Q: The target is a GAF domain-containing protein from Streptomyces.

Target sequence: MIRRLGIPITADTFFDDLATEMATQTGFLYGMVNLFLAEQTFVGLHNPPADSGHLIVGRTMSREHGWCPEVVKRKKALPLPNVHASPRFSGNHVVDAVGIEAYFGAPLLHQESGIVLGTVCVIDPDRRPLSDARRLRDVVLSGSDTAMRSIAAGVPTH

Starting minibinder: SRRAVRDALIKKYGSQLSDPKIRKEFTDMVRDAFEDMPAETEEEFEKEVASIEKQLKAYVKEHQ

A model of the two together, with the target as the first chain:
């Protein structure tokens, strides 16, 4: 049984499904899984429908994301139901280019070593109330746990 | 201190909520907001707190 259960055909497929699951559970337009590789690309990516009028994010981006360093530094979820309420993030060029008002991210943290291997996040053009922040945070934390189980197990990525 | 400000907001606005279940959810919400706040400077903290307080006022009005 377990020996027949494969990992998703590719790591991208597994992580794309994870990004879609987080976006669906939160009602956010975008979901992303980023691993800190030599090239910084999204290994998991969920976009809104192509005909939605919203920007479609490419899998290849610049080597820096305005959000990843803060999530890495704090080693815990970064729940921003209103990115403009935080001066450090309201002027972020990614936020301005995509038109994002809400961001919820979590580190891919290997608990025993304390090493952050990447991040997961959802982003959206609509602000969220503080009353929903715990639920949204818990969704990305659960997504982080799911991704870490796949990564830390050293499971072949065929 | 940041904890003192958090507790003052909980007391100020939490006392306006009569339902114990709603009041607990409110308290947890405020504690989460302060714990997760990415403010490194006093200026950033003050701006974050102002935004939080605005939302606490709206929350209480909605749940009275």
């Amino acid at each position: 049984m377990i020996r027949r259960l494969g990992i998703p055909i590719t790591a991208d497929t597994f992580f794309d499904d994870l990004a879609t699951e987080m976006a669906t559970q939160t009602g956010f337009l975008y979901g992303m899984v980023n691993l800190f590789l030599a090239e910084q690309t999204f290994v998991g990516l969920h976009n809104p429908p192509a005909d939605s009028g919203h920007l479609i994010v490419g899998r290849t981006m610049s080597r820096e994301h305005g959000w990843c360093p803060e999530v890495v530094k704090r080693k815990k979820a970064l729940p921003l139901p209103n990115v403009h309420a935080s001066p450090r993030f309201s002027g972020n060029h990614v936020v301005d280019a995509v038109g994002i008002e809400a961001y919820f991210g979590a580190p891919l943290l290997h608990q025993e070593s304390g090493i952050v291997l990447g991040t997961v996040c959802v982003i959206d053009p609509d602000r969220r109330p503080l009353s929903d922040a715990r639920r949204l945070r818990d969704v990305v934390l659960s997504g982080s746990d799911t991704a870490m189980r796949s990564i830390a197990a050293g499971v072949p990525t065929h | 201190s940041r904890r003192a400000v958090r507790d003052a907001l909980i007391k100020k606005y939490g006392s306006q909520l009569s339902d114990p279940k709603i009041r607990k959810e409110f308290t947890d919400m405020v504690r989460d907001a302060f714990e997760d706040m990415p403010a490194e400077t006093e200026e950033e903290f003050e701006k974050e707190v102002a935004s939080i307080e605005k939302q606490l006022k709206a929350y209480v009005k909605e749940h009275q």

A: Every structure and binding outcome here comes from computation rather than experiment.

Q: Say whether mutating the binder with M29Y and E40G raises binding.

A: It doesn't; predicted binding falls sharply. M29, on helix 2, rests against target L130 and S131, while loop residue E40 forms salt bridges with target K73 and R88. The variant has no reliable placement. Crowding by tyrosine or the missing charge could be responsible. The starting design remains the incumbent, the best so far.

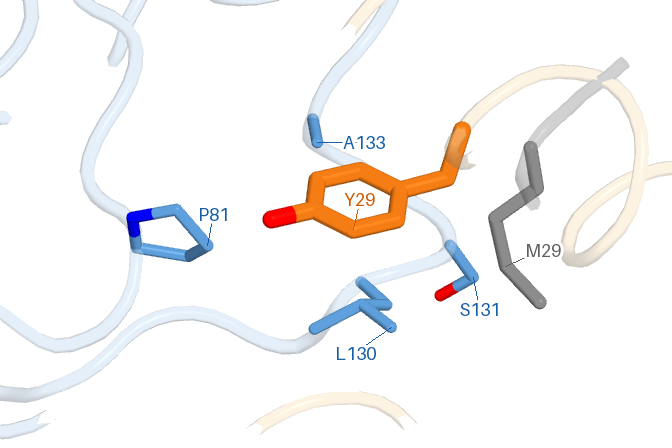
M29Y near target L130 and S131, with the old side chain gray, the new one orange and target residues blue. Dashes in these pictures mark polar contacts in a single prediction; a bond that most other predictions lack is treated as absent in the text.

Q: What would you expect from Q55E?

A: Stronger binding, probably, and this becomes the incumbent. On helix 3, Q55 touches target L130 and hydrogen-bonds to its backbone. E55 keeps the contact without the bond, which doesn't explain the gain. Its negative charge may suit this arginine-rich surface.

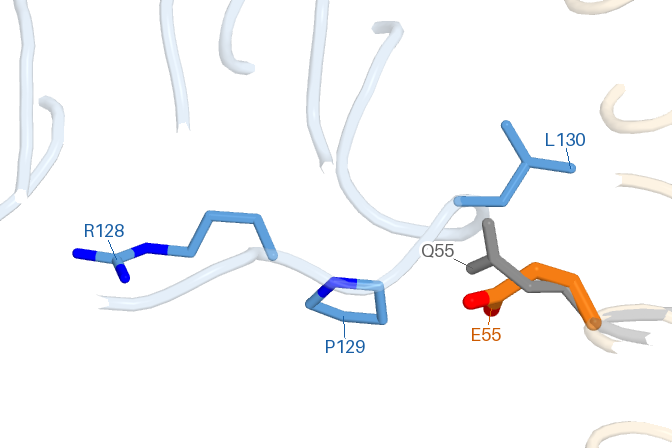
Q55E beside target R128, P129 and L130.

Q: Is a variant with P38H and Y59S expected to keep, gain or lose binding?

A: It is likely to lose a great deal. Binder loop residue P38 sits against target L78 and L80. Histidine keeps L78, gives up L80 and hydrogen-bonds to target E70, R74 and R88. On helix 3, serine loses Y59's contact with target S131, and binder E48 loses its hydrogen bond to target S86. The new bonds apparently don't compensate, though neither mutation can be blamed alone.

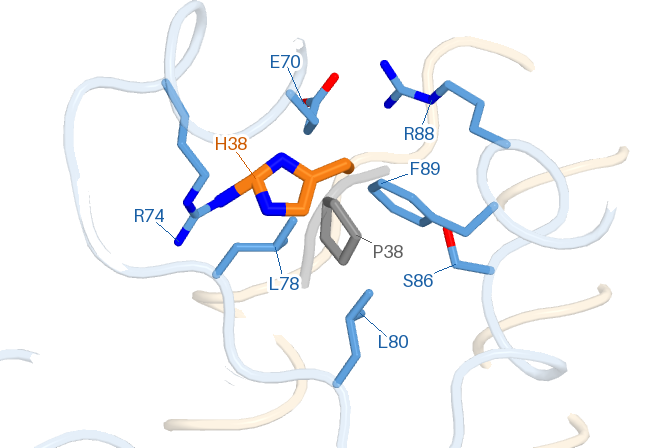
P38H among target E70, R74, L78, L80 and R88.

Q: If you tried D32M with E48Q, what would you anticipate?

A: A large decline in predicted binding. On helix 2, D32 trades its salt bridge with target R134 for methionine packing against target A133, R134 and R137. On helix 3, E48 hydrogen-bonds to target S86, whereas glutamine only grazes that region. Removing two acids near a basic surface plausibly costs more than the packing returns.

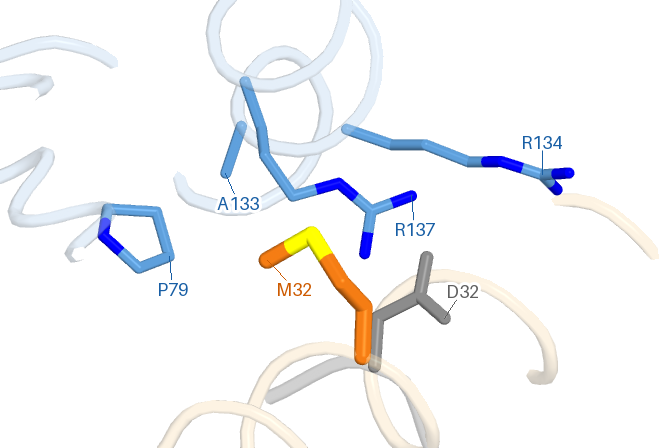
D32M beside target A133, R134 and R137.

Q: Explain what P38D with S51A does to binding.

A: The pair impairs modelled binding. Aspartate gains a salt bridge with target R88, but gives up proline's contacts with target L78 and L80 and approaches the like-charged target E70. On helix 3, alanine settles against target A85, which S51 only brushes. Binder E48 also leaves target S86. Lost nonpolar contact and repulsion may outweigh the gains.

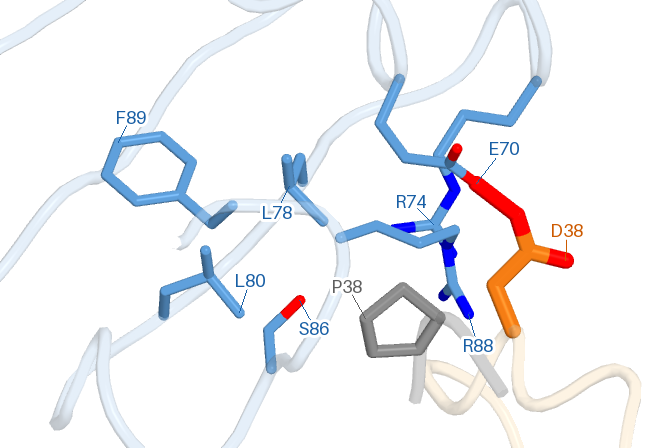
P38D among target E70, L78, L80 and R88.

Q: Say whether D32Y with E55F raises binding.

A: It doesn't; the prediction is far weaker. The mutations remove the acid paired with target R134 and the acid lying against target L130. No trustworthy bound arrangement emerges, so lost charge and excess aromatic bulk are only possible explanations.

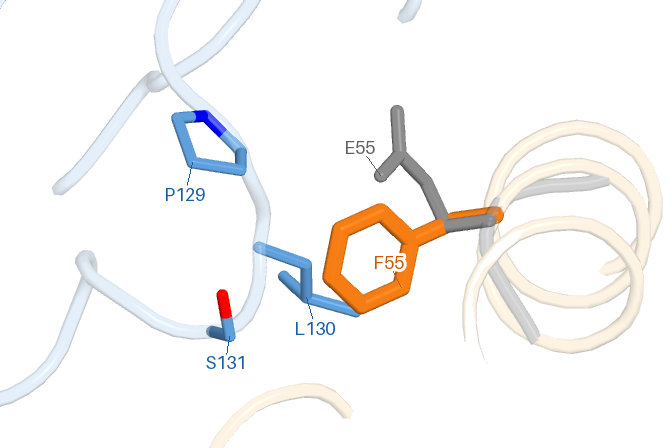
E55F, laid onto the earlier design's pose, near target P129, L130 and S131.

Q: What would you expect if E40Q were applied?

A: Expect roughly unchanged binding, so the incumbent stays. E40 forms salt bridges with target K73 and R88 but lies close to target E70. Glutamine still leans on R88 and hydrogen-bonds to it, and binder E44 now packs there too. Relief from repulsion may offset the lost attraction.

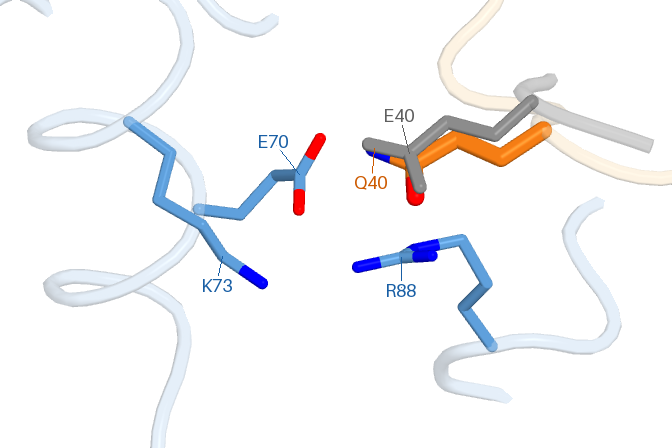
E40Q with target E70, K73 and R88.

Q: Should D32E keep, gain or lose binding?

A: It is likely to keep it, without displacing the incumbent. Glutamate preserves the salt bridge with target R134 and adds some packing against it. That suggests the charge matters more here than the acid's exact length.

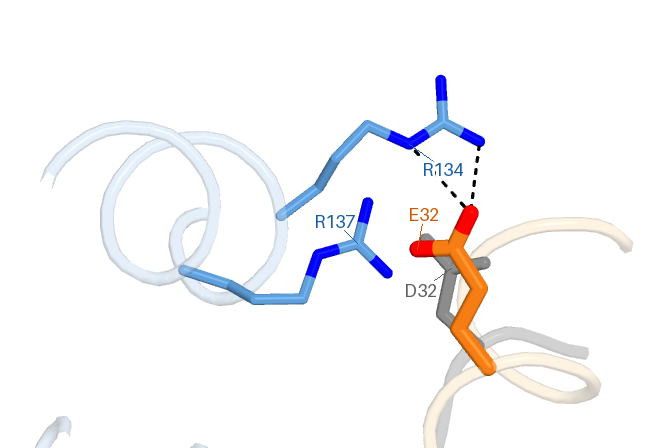
D32E beside target R134 and R137.

Q: What outcome would you anticipate for S51K?

A: A decline in predicted binding. Serine scarcely reaches target A85, while lysine lies against it and hydrogen-bonds to target S86. These added contacts don't explain the loss. A flexible, positive side chain may be costly beside an already basic surface.

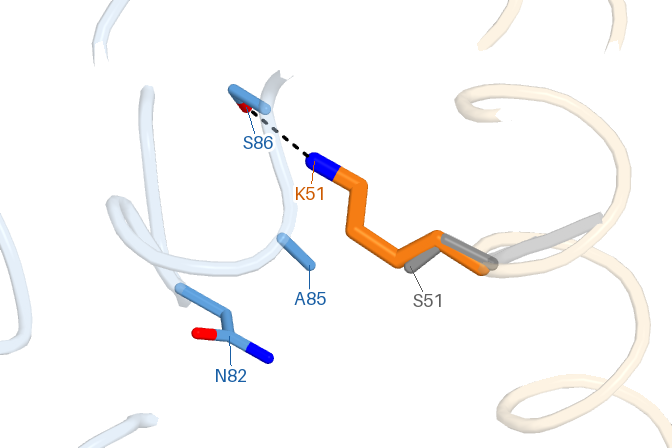
S51K near target N82, A85 and S86.

Q: Explain what D36G does to binding.

A: It leaves computed binding about the same and isn't kept. This helix 2 position hydrogen-bonds to target R74 through the backbone, and that survives with glycine. Contact with target P79 disappears, but binder D28 and D32 gain salt bridges with target R134 and R137, respectively, perhaps compensating.

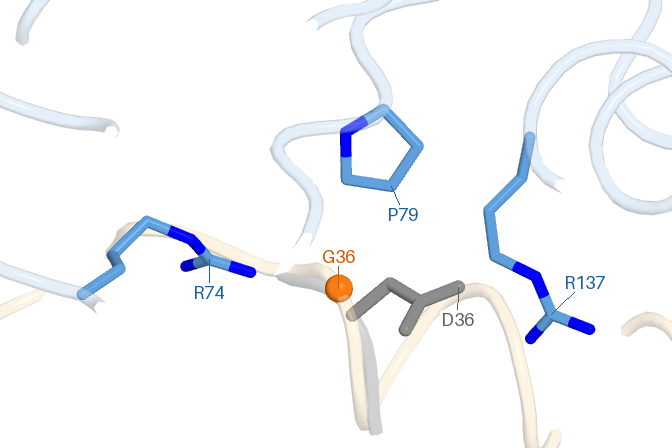
D36G with target R74, P79 and R137.

Q: Say whether D32Q with D36L raises binding.

A: It doesn't; it lowers predicted binding greatly, and the variant cannot be placed with confidence. Glutamine cannot form D32's salt bridge with target R134, and leucine replaces the acid beside target P79. Since D36G is tolerated, losing that acid alone seems an unlikely cause. Neutralizing position 32 is a suspect, as is leucine's shape.

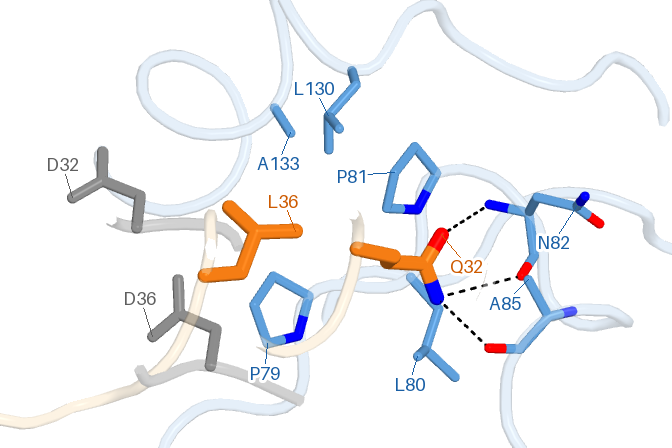
D36L and D32Q with target P79, P81, L130 and A133.

Q: What would you expect from E62A?

A: Expect much the same binding, with no change of incumbent. Neither side chain makes lasting contact with the target from this helix 3 position. Binder P38 loses its contact with target L80, apparently at little cost.

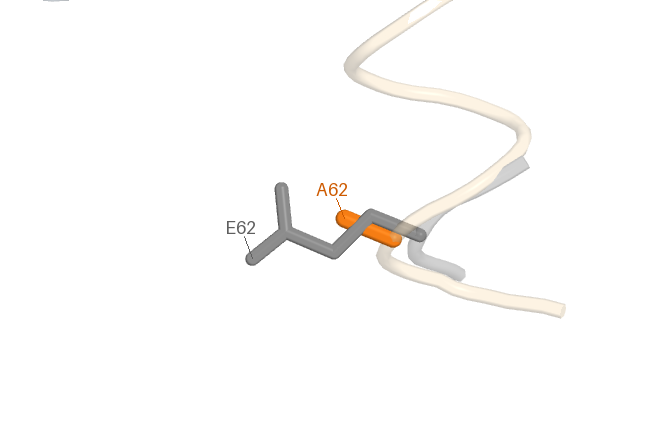
E62A, with no target residue close enough to be drawn.

Q: Is E48M expected to keep, gain or lose binding?

A: It is likely to lose binding. Glutamate touches and hydrogen-bonds to target S86, while methionine only skims target A85. Binder M37 and E44 gain packing against target P81 and R88, respectively, and binder P38 leaves target L80. This single mutation suggests that glutamate's polar contact is worth preserving.

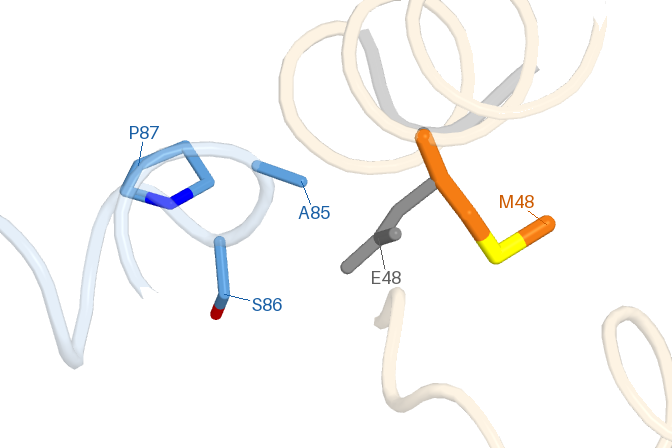
E48M beside target A85, S86 and P87.

Q: If you tried D36Y with Y59F, what would you anticipate?

A: An improvement in predicted binding, and both join E55 in the incumbent. Y36 retains the backbone bond to target R74 and the contact with P79, and spreads onto target K76, A77 and R137. F59 touches target S131 as tyrosine does.

Binder D28 and D32 gain salt bridges with target R134 and R137, though these also appear with D36G without a net benefit. The ring's broader packing is therefore a plausible explanation, but the trial doesn't separate it from Y59F.

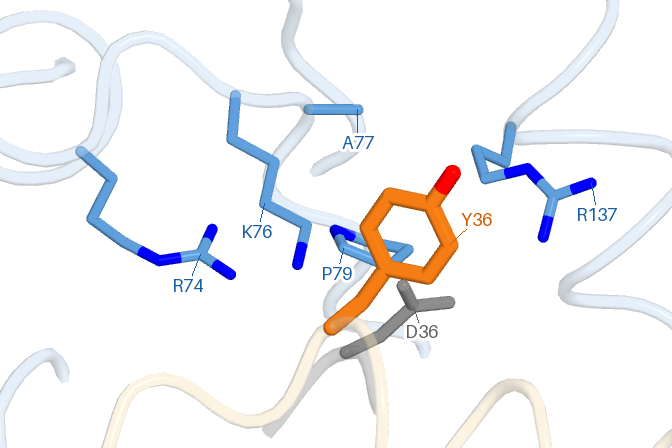
D36Y among target R74, K76, A77, P79 and R137.

Q: Explain what M29Q with E40D does to binding.

A: The pair severely impairs predicted binding and leaves no dependable picture of the complex. Glutamine puts a polar amide where methionine meets target L130 and S131, and aspartate shortens the acid reaching target K73 and R88. The tolerance of E40Q points suspicion toward position 29, although side-chain length at 40 could also matter.

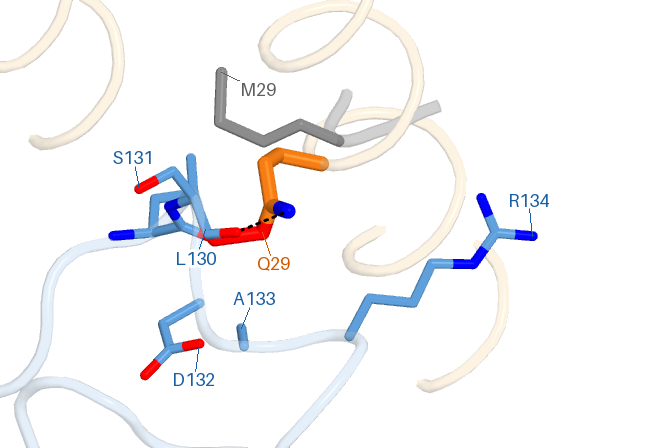
M29Q near target L130, S131 and R134.

Q: Say whether K47A with S51W raises binding.

A: It does in the prediction, and both enter the incumbent. On helix 3, alanine maintains K47's contact with target P87 while removing a positive charge. Where serine hardly meets target A85, tryptophan covers target P81, N82, A85 and L130. Binder P38 also gains contact with target F89. The large ring probably fills unused space, though either mutation may contribute.

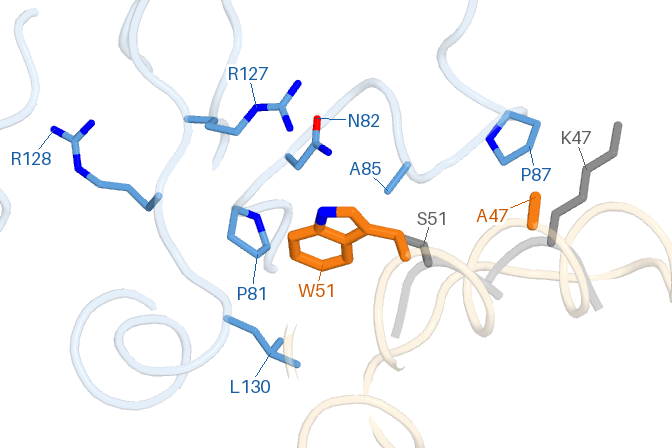
S51W and K47A with target P81, N82, A85, P87 and L130.

Q: What would you expect if P38D and W51A were applied?

A: Weaker binding, most likely. Of tryptophan's contacts, alanine retains only target A85. Aspartate forms salt bridges with target R74 and R88, but loses proline's contact with target F89 and sits against the acidic target E70. Reduced packing and repulsion could both play a part.

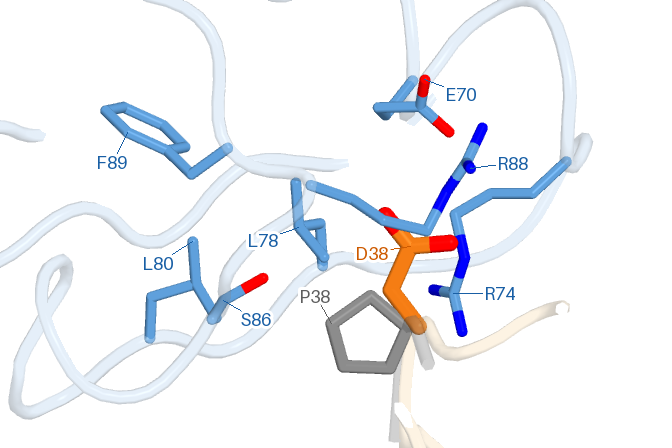
P38D among target E70, R74, L78, R88 and F89.

Q: Would Y36D with W51S keep, gain or lose binding?

A: It is likely to lose heavily. Both positions return to their starting residues. D36 keeps the backbone bond to target R74 and forms a salt bridge with target R137, but its packing shrinks to target P79, and S51 touches only target A85. Binder D32 loses its own bridge to R137, and binder P38 its backbone bond to target R88. Because A47 and F59 remain, the two aromatic residues appear important together, with their separate shares unresolved.

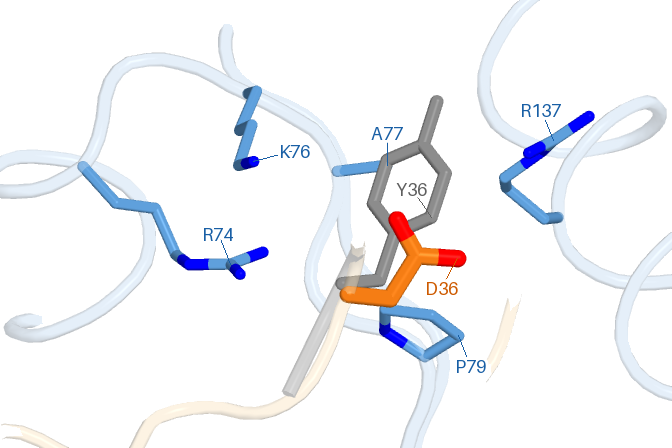
Y36D beside target R74, K76, A77, P79 and R137.

Q: Which design is best overall?

A: The one carrying D36Y, K47A, S51W, Q55E and Y59F. It is predicted to bind far better than the start, with a confidently modelled interface.

Final sequence: SRRAVRDALIKKYGSQLSDPKIRKEFTDMVRDAFEYMPAETEEEFEAEVAWIEKELKAFVKEHQ

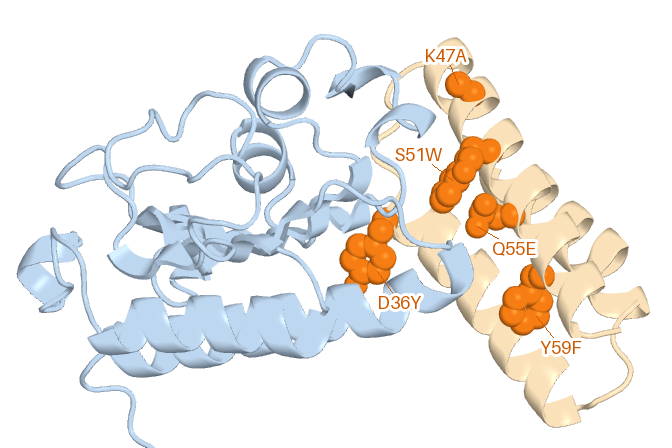
The final complex, with the target pale blue, the binder pale orange and side chains that differ from the start as orange spheres.

Q: What does this target want from a binder?

A: The predictions favor acids facing its arginines, combined with broad aromatic packing. Binder D28 and D32 pair with target R134, D32 also with R137, and binder E44 with target R88. Either acid serves at position 32. Glutamate is preferred at 48, beside target S86, and at 55, beside target L130, while 40 also accepts glutamine.

For packing, they favor tyrosine at 36, across target K76, A77 and P79, together with tryptophan at 51, between target P81 and L130. Binder M29, A33 and I52 add nonpolar contact around that leucine, and binder P38 meets target L78 and F89. Alanine suffices at 47 and phenylalanine at 59.

The predictions argue against lysine at 51 and methionine at 48. They also discourage removing the charge at 32 or replacing M29 or P38, although that evidence comes only from paired mutations.